Tuning a minibinder against a SpoVG family protein

The target is a septation protein of the SpoVG family from Planctomycetota: MIDLTDLRFTSAPPHLRASGLLGWVRFVTLDGLVIDGVGVRRTREGIFALSFPERTSRDGTRHAIVRPVDDRTRREIEDAVFDALDIDPEEVQP

The starting binder is a helical miniprotein of 63 residues: MTESQRLEIEFERLADEGDADGVEALFFATVAAVDASEDEDERDRLFNVGTDVYFHYMENFAQ

In silico complex, binder last:
């Protein structure tokens, strides 16, 4: 069950938006955890997706800071965020 | 070494040096790398680098 409150969107600067990163969302889980810095991006094919924050170790290994536990959870979060932002993830946008 | 790894290493150096002009230039280099990449996983990594560079610049060097 994904229940998101206090959702805020911050628009990315024009050069990032032109390349497909529209901005970032911040929301609060029912357990009181603030999740911030989740990117709202559009693929080269125009499909919307969320990009969860990671850090990279000095040896190039990437570590998730926060991420959905599985694909079903990811889709539920994406659906909730996109609905709150009034975005149709299946629609190709210029 | 991937482009995202290379840019992240350069970012760490420029940020440690406090090189505002270098960090700003790196932002645009990162945007160009996104546009040139054909791999969606690498594009996602490059967007993460670009985000870190952008906010570092805005928090430390912008008015």
């Amino acid at each position: 069950m994904i229940d998101l409150t206090d959702l805020r969107f911050t628009s990315a600067p024009p050069h990032l938006r032109a390349s497909g990163l529209l901005g970032w969302v911040r929301f609060v889980t029912l357990d009181g955890l603030v999740i911030d810095g989740v990117g709202v991006r559009r693929t080269r094919e125009g499909i919307f997706a969320l990009s969860f924050p990671e850090r990279t170790s000095r040896d190039g290994t990437r570590h998730a800071i926060v991420r959905p536990v599985d694909d079903r959870t990811r889709r539920e979060i994406e659906d909730a965020v996109f609905d709150a932002l009034d975005i149709d993830p299946e629609e190709v946008q210029p | 070494m991937t482009e995202s790894q290379r840019l992240e290493i350069e970012f760490e150096r420029l940020a440690d040096e406090g090189d505002a002009d270098g960090v700003e230039a790196l932002f645009f280099a990162t945007v160009a790398a996104v546009d040139a990449s054909e791999d969606e996983d690498e594009r996602d990594r490059l967007f993460n680098v670009g985000t870190d560079v952008y906010f570092h610049y805005m928090e430390n060097f912008a008015q």

The site has two main parts. Target P13, H15, L16, L21 and W24 form a largely nonpolar patch, which the binder covers with side chains from helices 2 and 3. Target R41, R44, R58 and R62 make the rest of the site positively charged. All structures and binding outcomes here are computed predictions, not laboratory measurements.

Each mutant is built on the template, the best design so far, and compared with it. Substitutions carry forward only when a mutant becomes the new template.

The first mutant combines E40D and F55Q in helix 3. Binder E40 forms a salt bridge with target R41, rests against T43 and hydrogen bonds to the R44 backbone, while binder F55 lies on target W24. The pair is predicted to destabilize the complex severely, and no reliable binding arrangement emerges. A shorter acid and a lost aromatic ring could each be responsible.

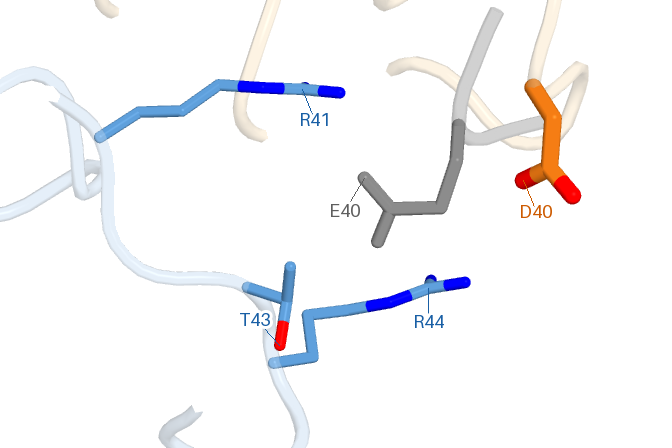
E40D beside target R41, T43 and R44, with the old side chain gray, the new one orange and target residues blue. Dashes in these pictures mark polar contacts in a single prediction; the text counts only contacts that most of the models share.

E40A changes only the glutamate that meets target R41, T43 and R44. It is expected to hurt badly, leaving the binder without a convincing placement. Alanine can make neither the salt bridge nor the side-chain hydrogen bond, which suggests that these anchor the binder.

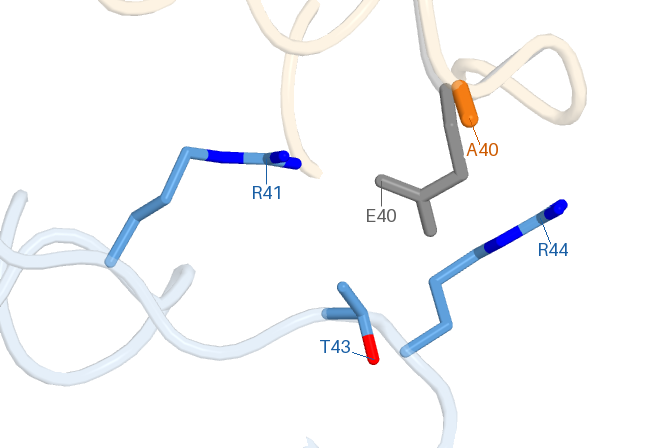
E40A overlaid on the template's pose, with target R41, T43 and R44.

In helix 2, F27Q replaces a ring that sits against target H15 and L16. This mutant is inferior by the score. Glutamine hydrogen bonds to H15 but gives up the packing, and binder D35 and R43 lose their hydrogen bonds to target S19. A polar contact seems a poor exchange for nonpolar coverage here.

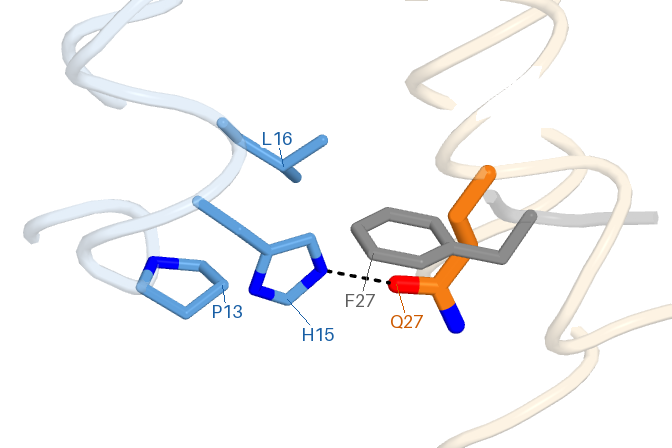
F27Q with target P13, H15 and L16.

Y54K puts lysine in place of a helix 3 tyrosine that touches target P13 and W24. It is predicted to diminish binding sharply, and the binder's position becomes uncertain. A flexible, charged side chain is probably a poor partner for those two rings.

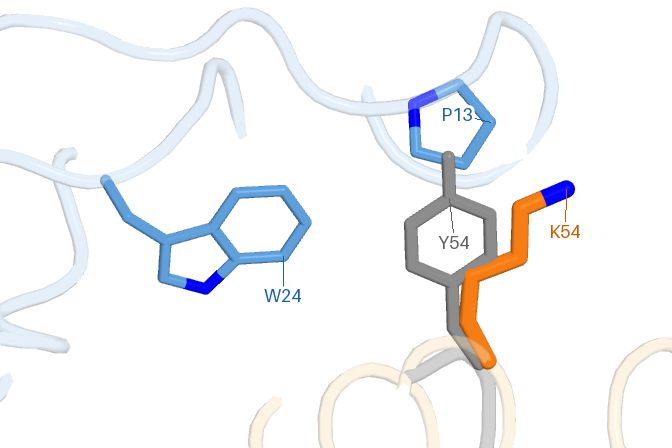
Y54K overlaid on the template's pose, with target P13 and W24.

Over in helix 1, E8Y replaces a glutamate that only grazes target T56. The substitution is predicted to stabilize the complex and joins the template. Tyrosine lies against T56 and hydrogen bonds to its backbone, while binder D44 gains a salt bridge with target R41. The larger side chain likely fills a gap, offering both a flat surface and a hydroxyl group.

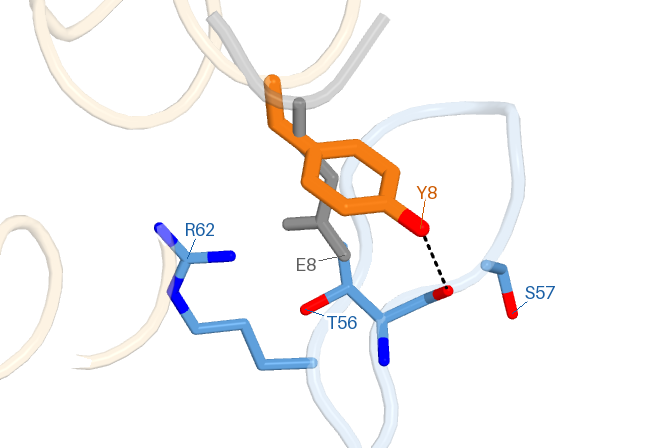
E8Y with target T56, S57 and R62.

E12P and F27L come together. Binder E12, in helix 1, forms a salt bridge with target R58, and binder F27 covers target H15 and L16. By the score, the mutant is far inferior. Proline makes no lasting contact, and leucine keeps only L16. Proline may also distort the helix, but the two effects cannot be separated.

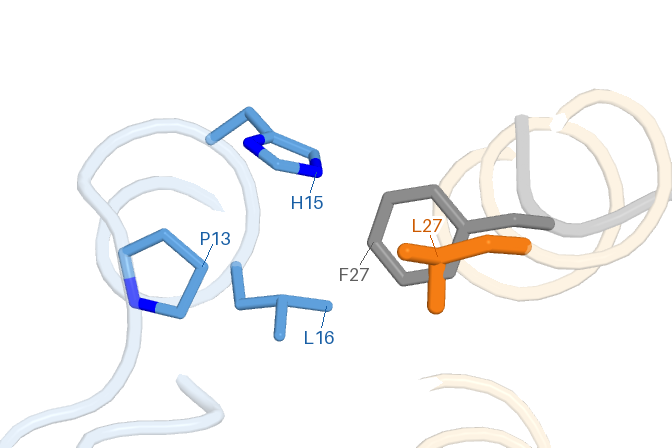
F27L with target P13, H15 and L16.

F28I and V31P alter two helix 2 residues that both touch target H15. Together they are expected to hurt a great deal. Isoleucine loses steady contact with the target, and proline meets target L16 instead, so neither holds H15. Lost packing and a proline that interrupts the helix's backbone hydrogen bonds are both plausible causes.

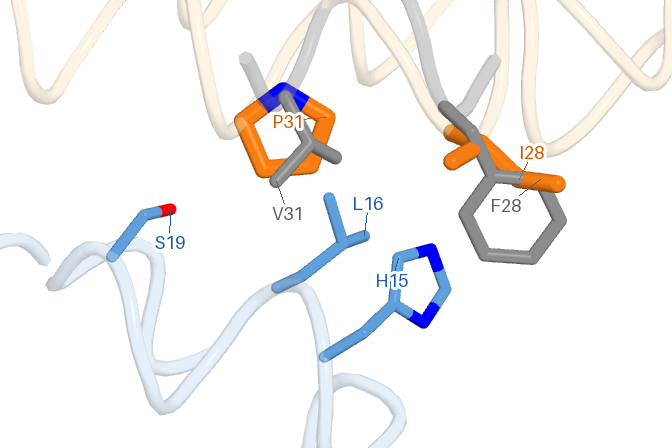
V31P and F28I with target H15, L16 and S19.

Y54L tries an aliphatic side chain where tyrosine spans target P13 and W24. The predicted result is a strongly destabilized complex. Leucine reaches P13 but not W24, and binder F27 slips off target H15. Since lysine also fares poorly, the position may favor tyrosine's size and shape, with hydrophobicity alone falling short.

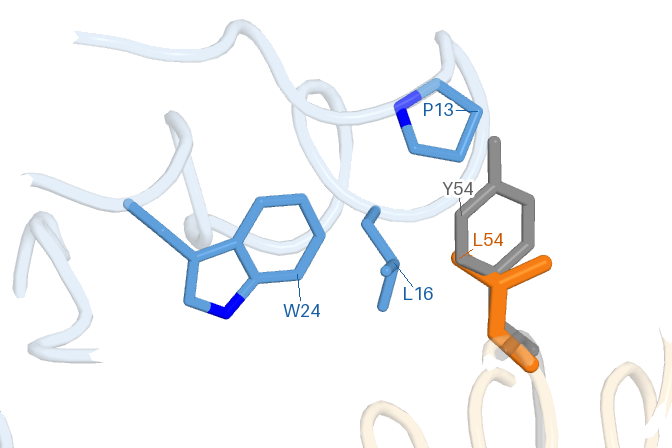
Y54L with target P13, L16 and W24.

V34T exchanges a methyl group for a hydroxyl on a helix 2 residue that just brushes target S19. It is predicted to diminish binding greatly, and no dependable complex is modelled. So faint a contact does not explain this. Perhaps valine supports the binder's own hydrophobic packing.

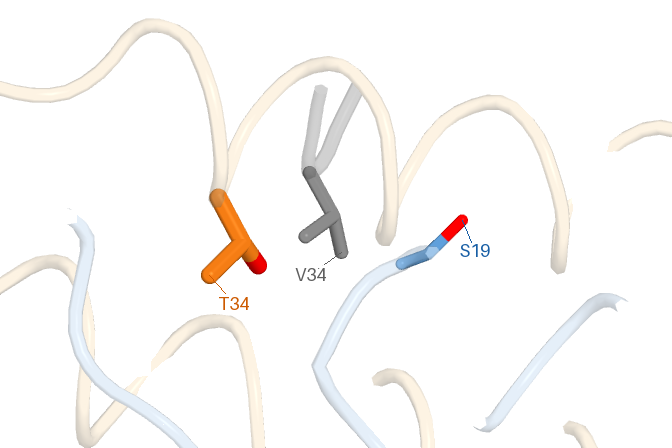
V34T with target S19.

G50D adds an acidic side chain to helix 3, where glycine hardly reaches target L16. Predicted binding is essentially unchanged, and the template keeps glycine. Aspartate does settle against L16, but the cost of placing a charge beside a nonpolar residue may cancel the added contact.

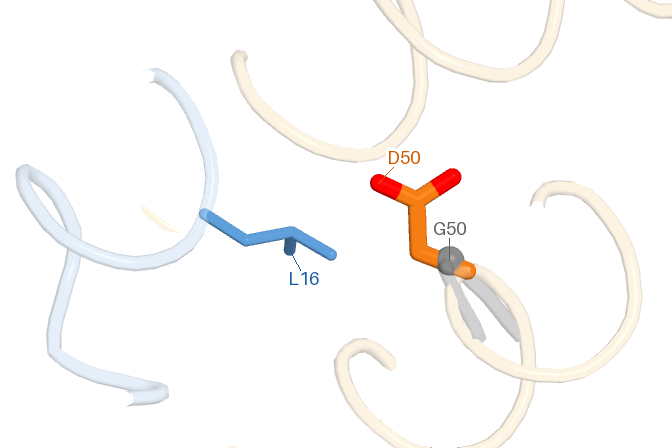
G50D with target L16.

Y8R and E40S replace the tyrosine on target T56 and the glutamate on target R41, T43 and R44. This combination is far inferior by the score. Arginine only skims T56, serine holds no steady contact, and the binder shifts, losing hydrogen bonds to target S51 and W24. Loosening two separate attachment points probably lets it slide.

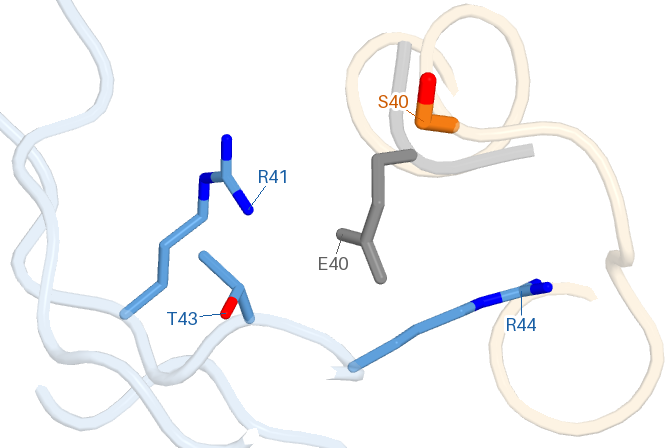
E40S with target R41, T43 and R44.

N48P changes a residue in the middle of helix 3 that lightly touches target S51 and E54. It is expected to hurt severely, and the binder cannot be placed with confidence. Proline lacks the backbone NH that a helix needs, so it likely bends the helix carrying much of the interface.

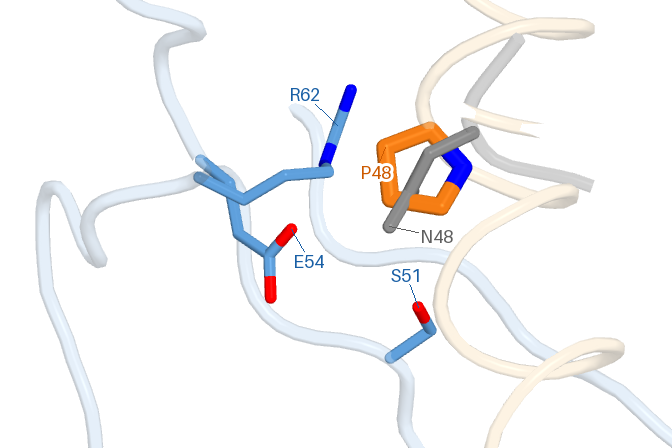
N48P with target S51, E54 and R62.

R45W removes a helix 3 arginine that lies against target R62 despite their shared positive charge. The substitution is predicted to diminish binding. Tryptophan still touches R62 and the repulsion is gone, so the contacts leave this result unexplained.

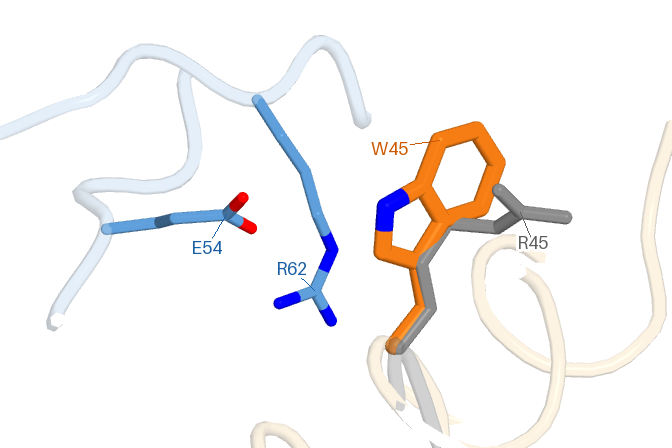
R45W with target E54 and R62.

F47L trims a helix 3 residue that contacts target L16, S19, G20, L21 and R41. It is predicted to boost binding, and the template now carries E8Y and F47L. Leucine keeps only L21, while binder V34 and D44 settle against target S19 and R41, respectively. Binder V31 loosens from target H15, and target W24 loses its hydrogen bond from binder T51 and its packing with binder Y54. A smaller side chain may let its neighbors seat better, though the contacts alone do not account for the gain.

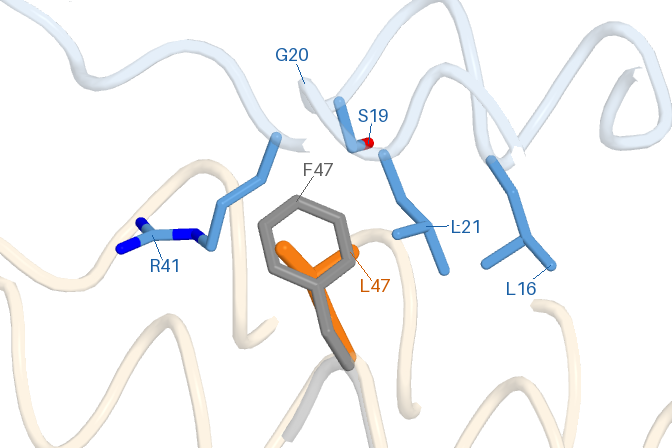
F47L with target L16, S19, G20, L21 and R41.

F27V shrinks the helix 2 residue covering target H15 and L16. The mutant is markedly inferior by the score. Valine makes only glancing contact with H15, and although hydrogen bonds to target S51 and W24 appear elsewhere, it seems too short to do the ring's job.

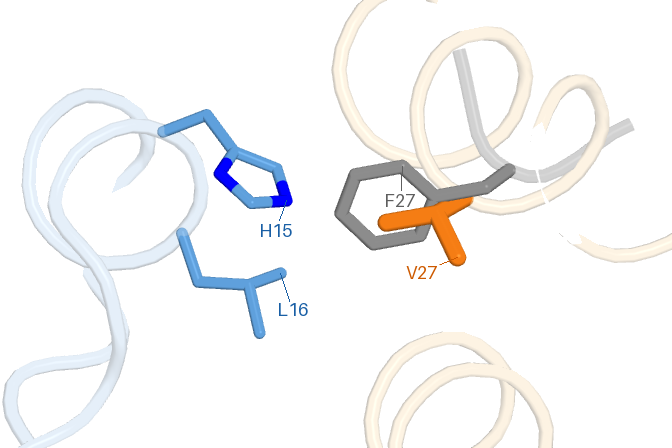
F27V with target H15 and L16.

D44N neutralizes a helix 3 aspartate that leans on target R41 and hydrogen bonds to target S51. This is predicted to destabilize the complex. Asparagine preserves both contacts, which points to the negative charge itself being useful among the target's arginines.

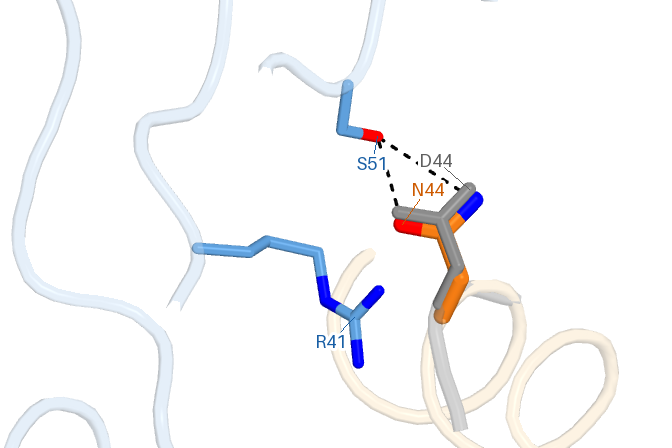
D44N with target R41 and S51.

E12R and V31L reverse the charge that pairs with target R58 and enlarge a valine that now only grazes target H15, L16 and S19. The pair is superior by the score, and both enter the template. Leucine rests on H15 and binder L47 reaches target S19, although hydrogen bonds to S19 are lost. The new arginine lies along target R58, whose salt bridge with binder D16 may soften the repulsion. Renewed packing on H15 is a plausible source of the gain, but neither substitution is tested alone.

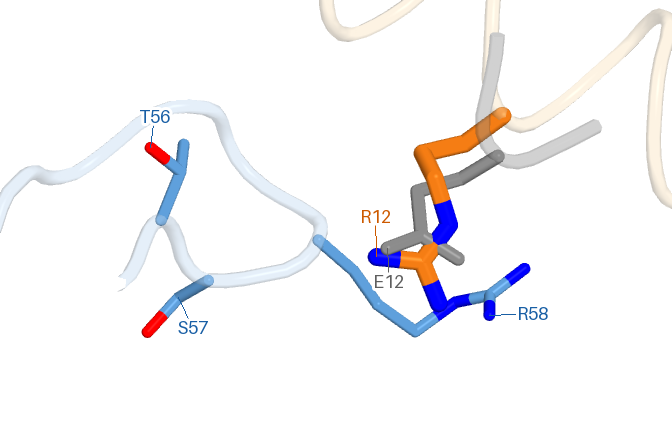
E12R with target T56, S57 and R58.

F27L now appears by itself, replacing the ring on target H15 and L16. It is expected to hurt considerably. Leucine finds no steady partner, and binder Y54 picks up contact with target L16. Taken with glutamine and valine, this suggests that position 27 needs the reach and flat face of an aromatic ring.

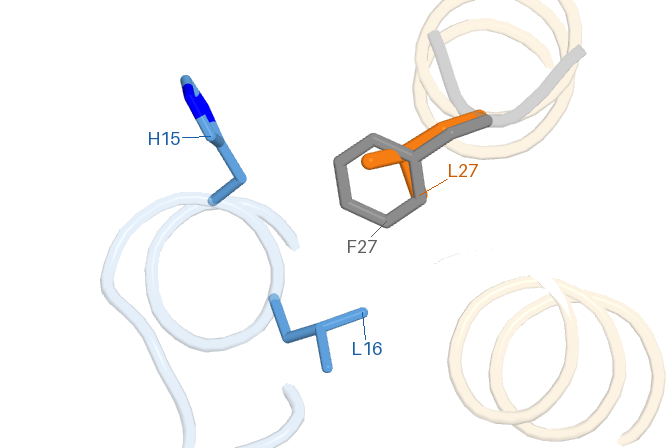
F27L with target H15 and L16.

A36E and E40T change a helix 2 alanine at the fringe of target R44 and the glutamate that grips target R41, T43 and R44. The mutant is predicted to destabilize the complex substantially. The new glutamate scarcely meets R44, and threonine only brushes R41. An acid at position 36 apparently cannot stand in for the one at 40, although either substitution may contribute to the loss.

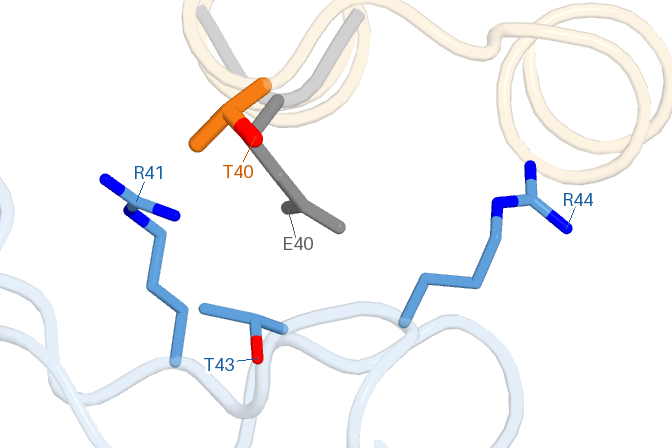
E40T with target R41, T43 and R44.

The best design carries E8Y, E12R, V31L and F47L, and is far superior to the start by the score: MTESQRLYIEFRRLADEGDADGVEALFFATLAAVDASEDEDERDRLLNVGTDVYFHYMENFAQ

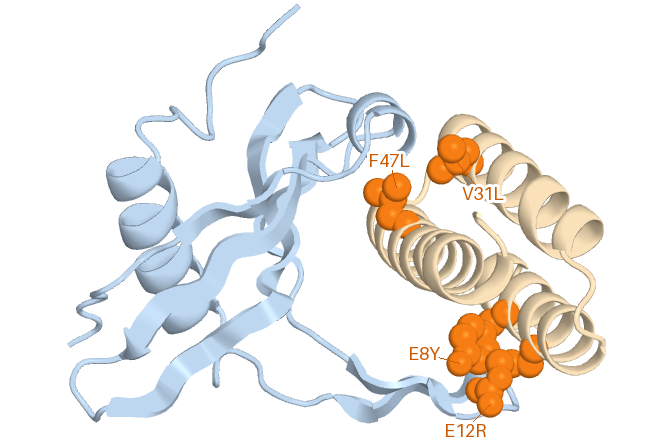
The final complex, with the target pale blue, the binder pale orange and the substituted side chains as orange spheres.

The predictions favor a binder that meets target R41 with well-placed acids. Binder position 40 calls for glutamate, which reaches both R41 and the target's R44 backbone, and every mutant lacking it fares far worse, though only alanine is tested alone. At binder position 44, aspartate is preferred to its neutral counterpart. Charge matching is not a universal guide, however, since the best design has binder R12 and R45 lying against target arginines.

On the nonpolar patch, the predictions favor a particular size at each binder position: phenylalanine at 27 over target H15 and L16, tyrosine at 54 by target P13, and the smaller leucine at 47 against target L21. Binder F28 and L31 add packing on target H15, and binder T51 and F55 cover target W24, though their separate contributions are unknown. Tyrosine at binder position 8 extends the interface to target T56.

The changes to avoid, by these predictions, are removing the acids at 40 and 44, replacing the rings at 27 and 54 with aliphatic or polar side chains, and putting proline into the helices. Even residues that hardly meet the target, such as binder V34 and N48, deserve care, possibly because the binder's own shape depends on what sits there.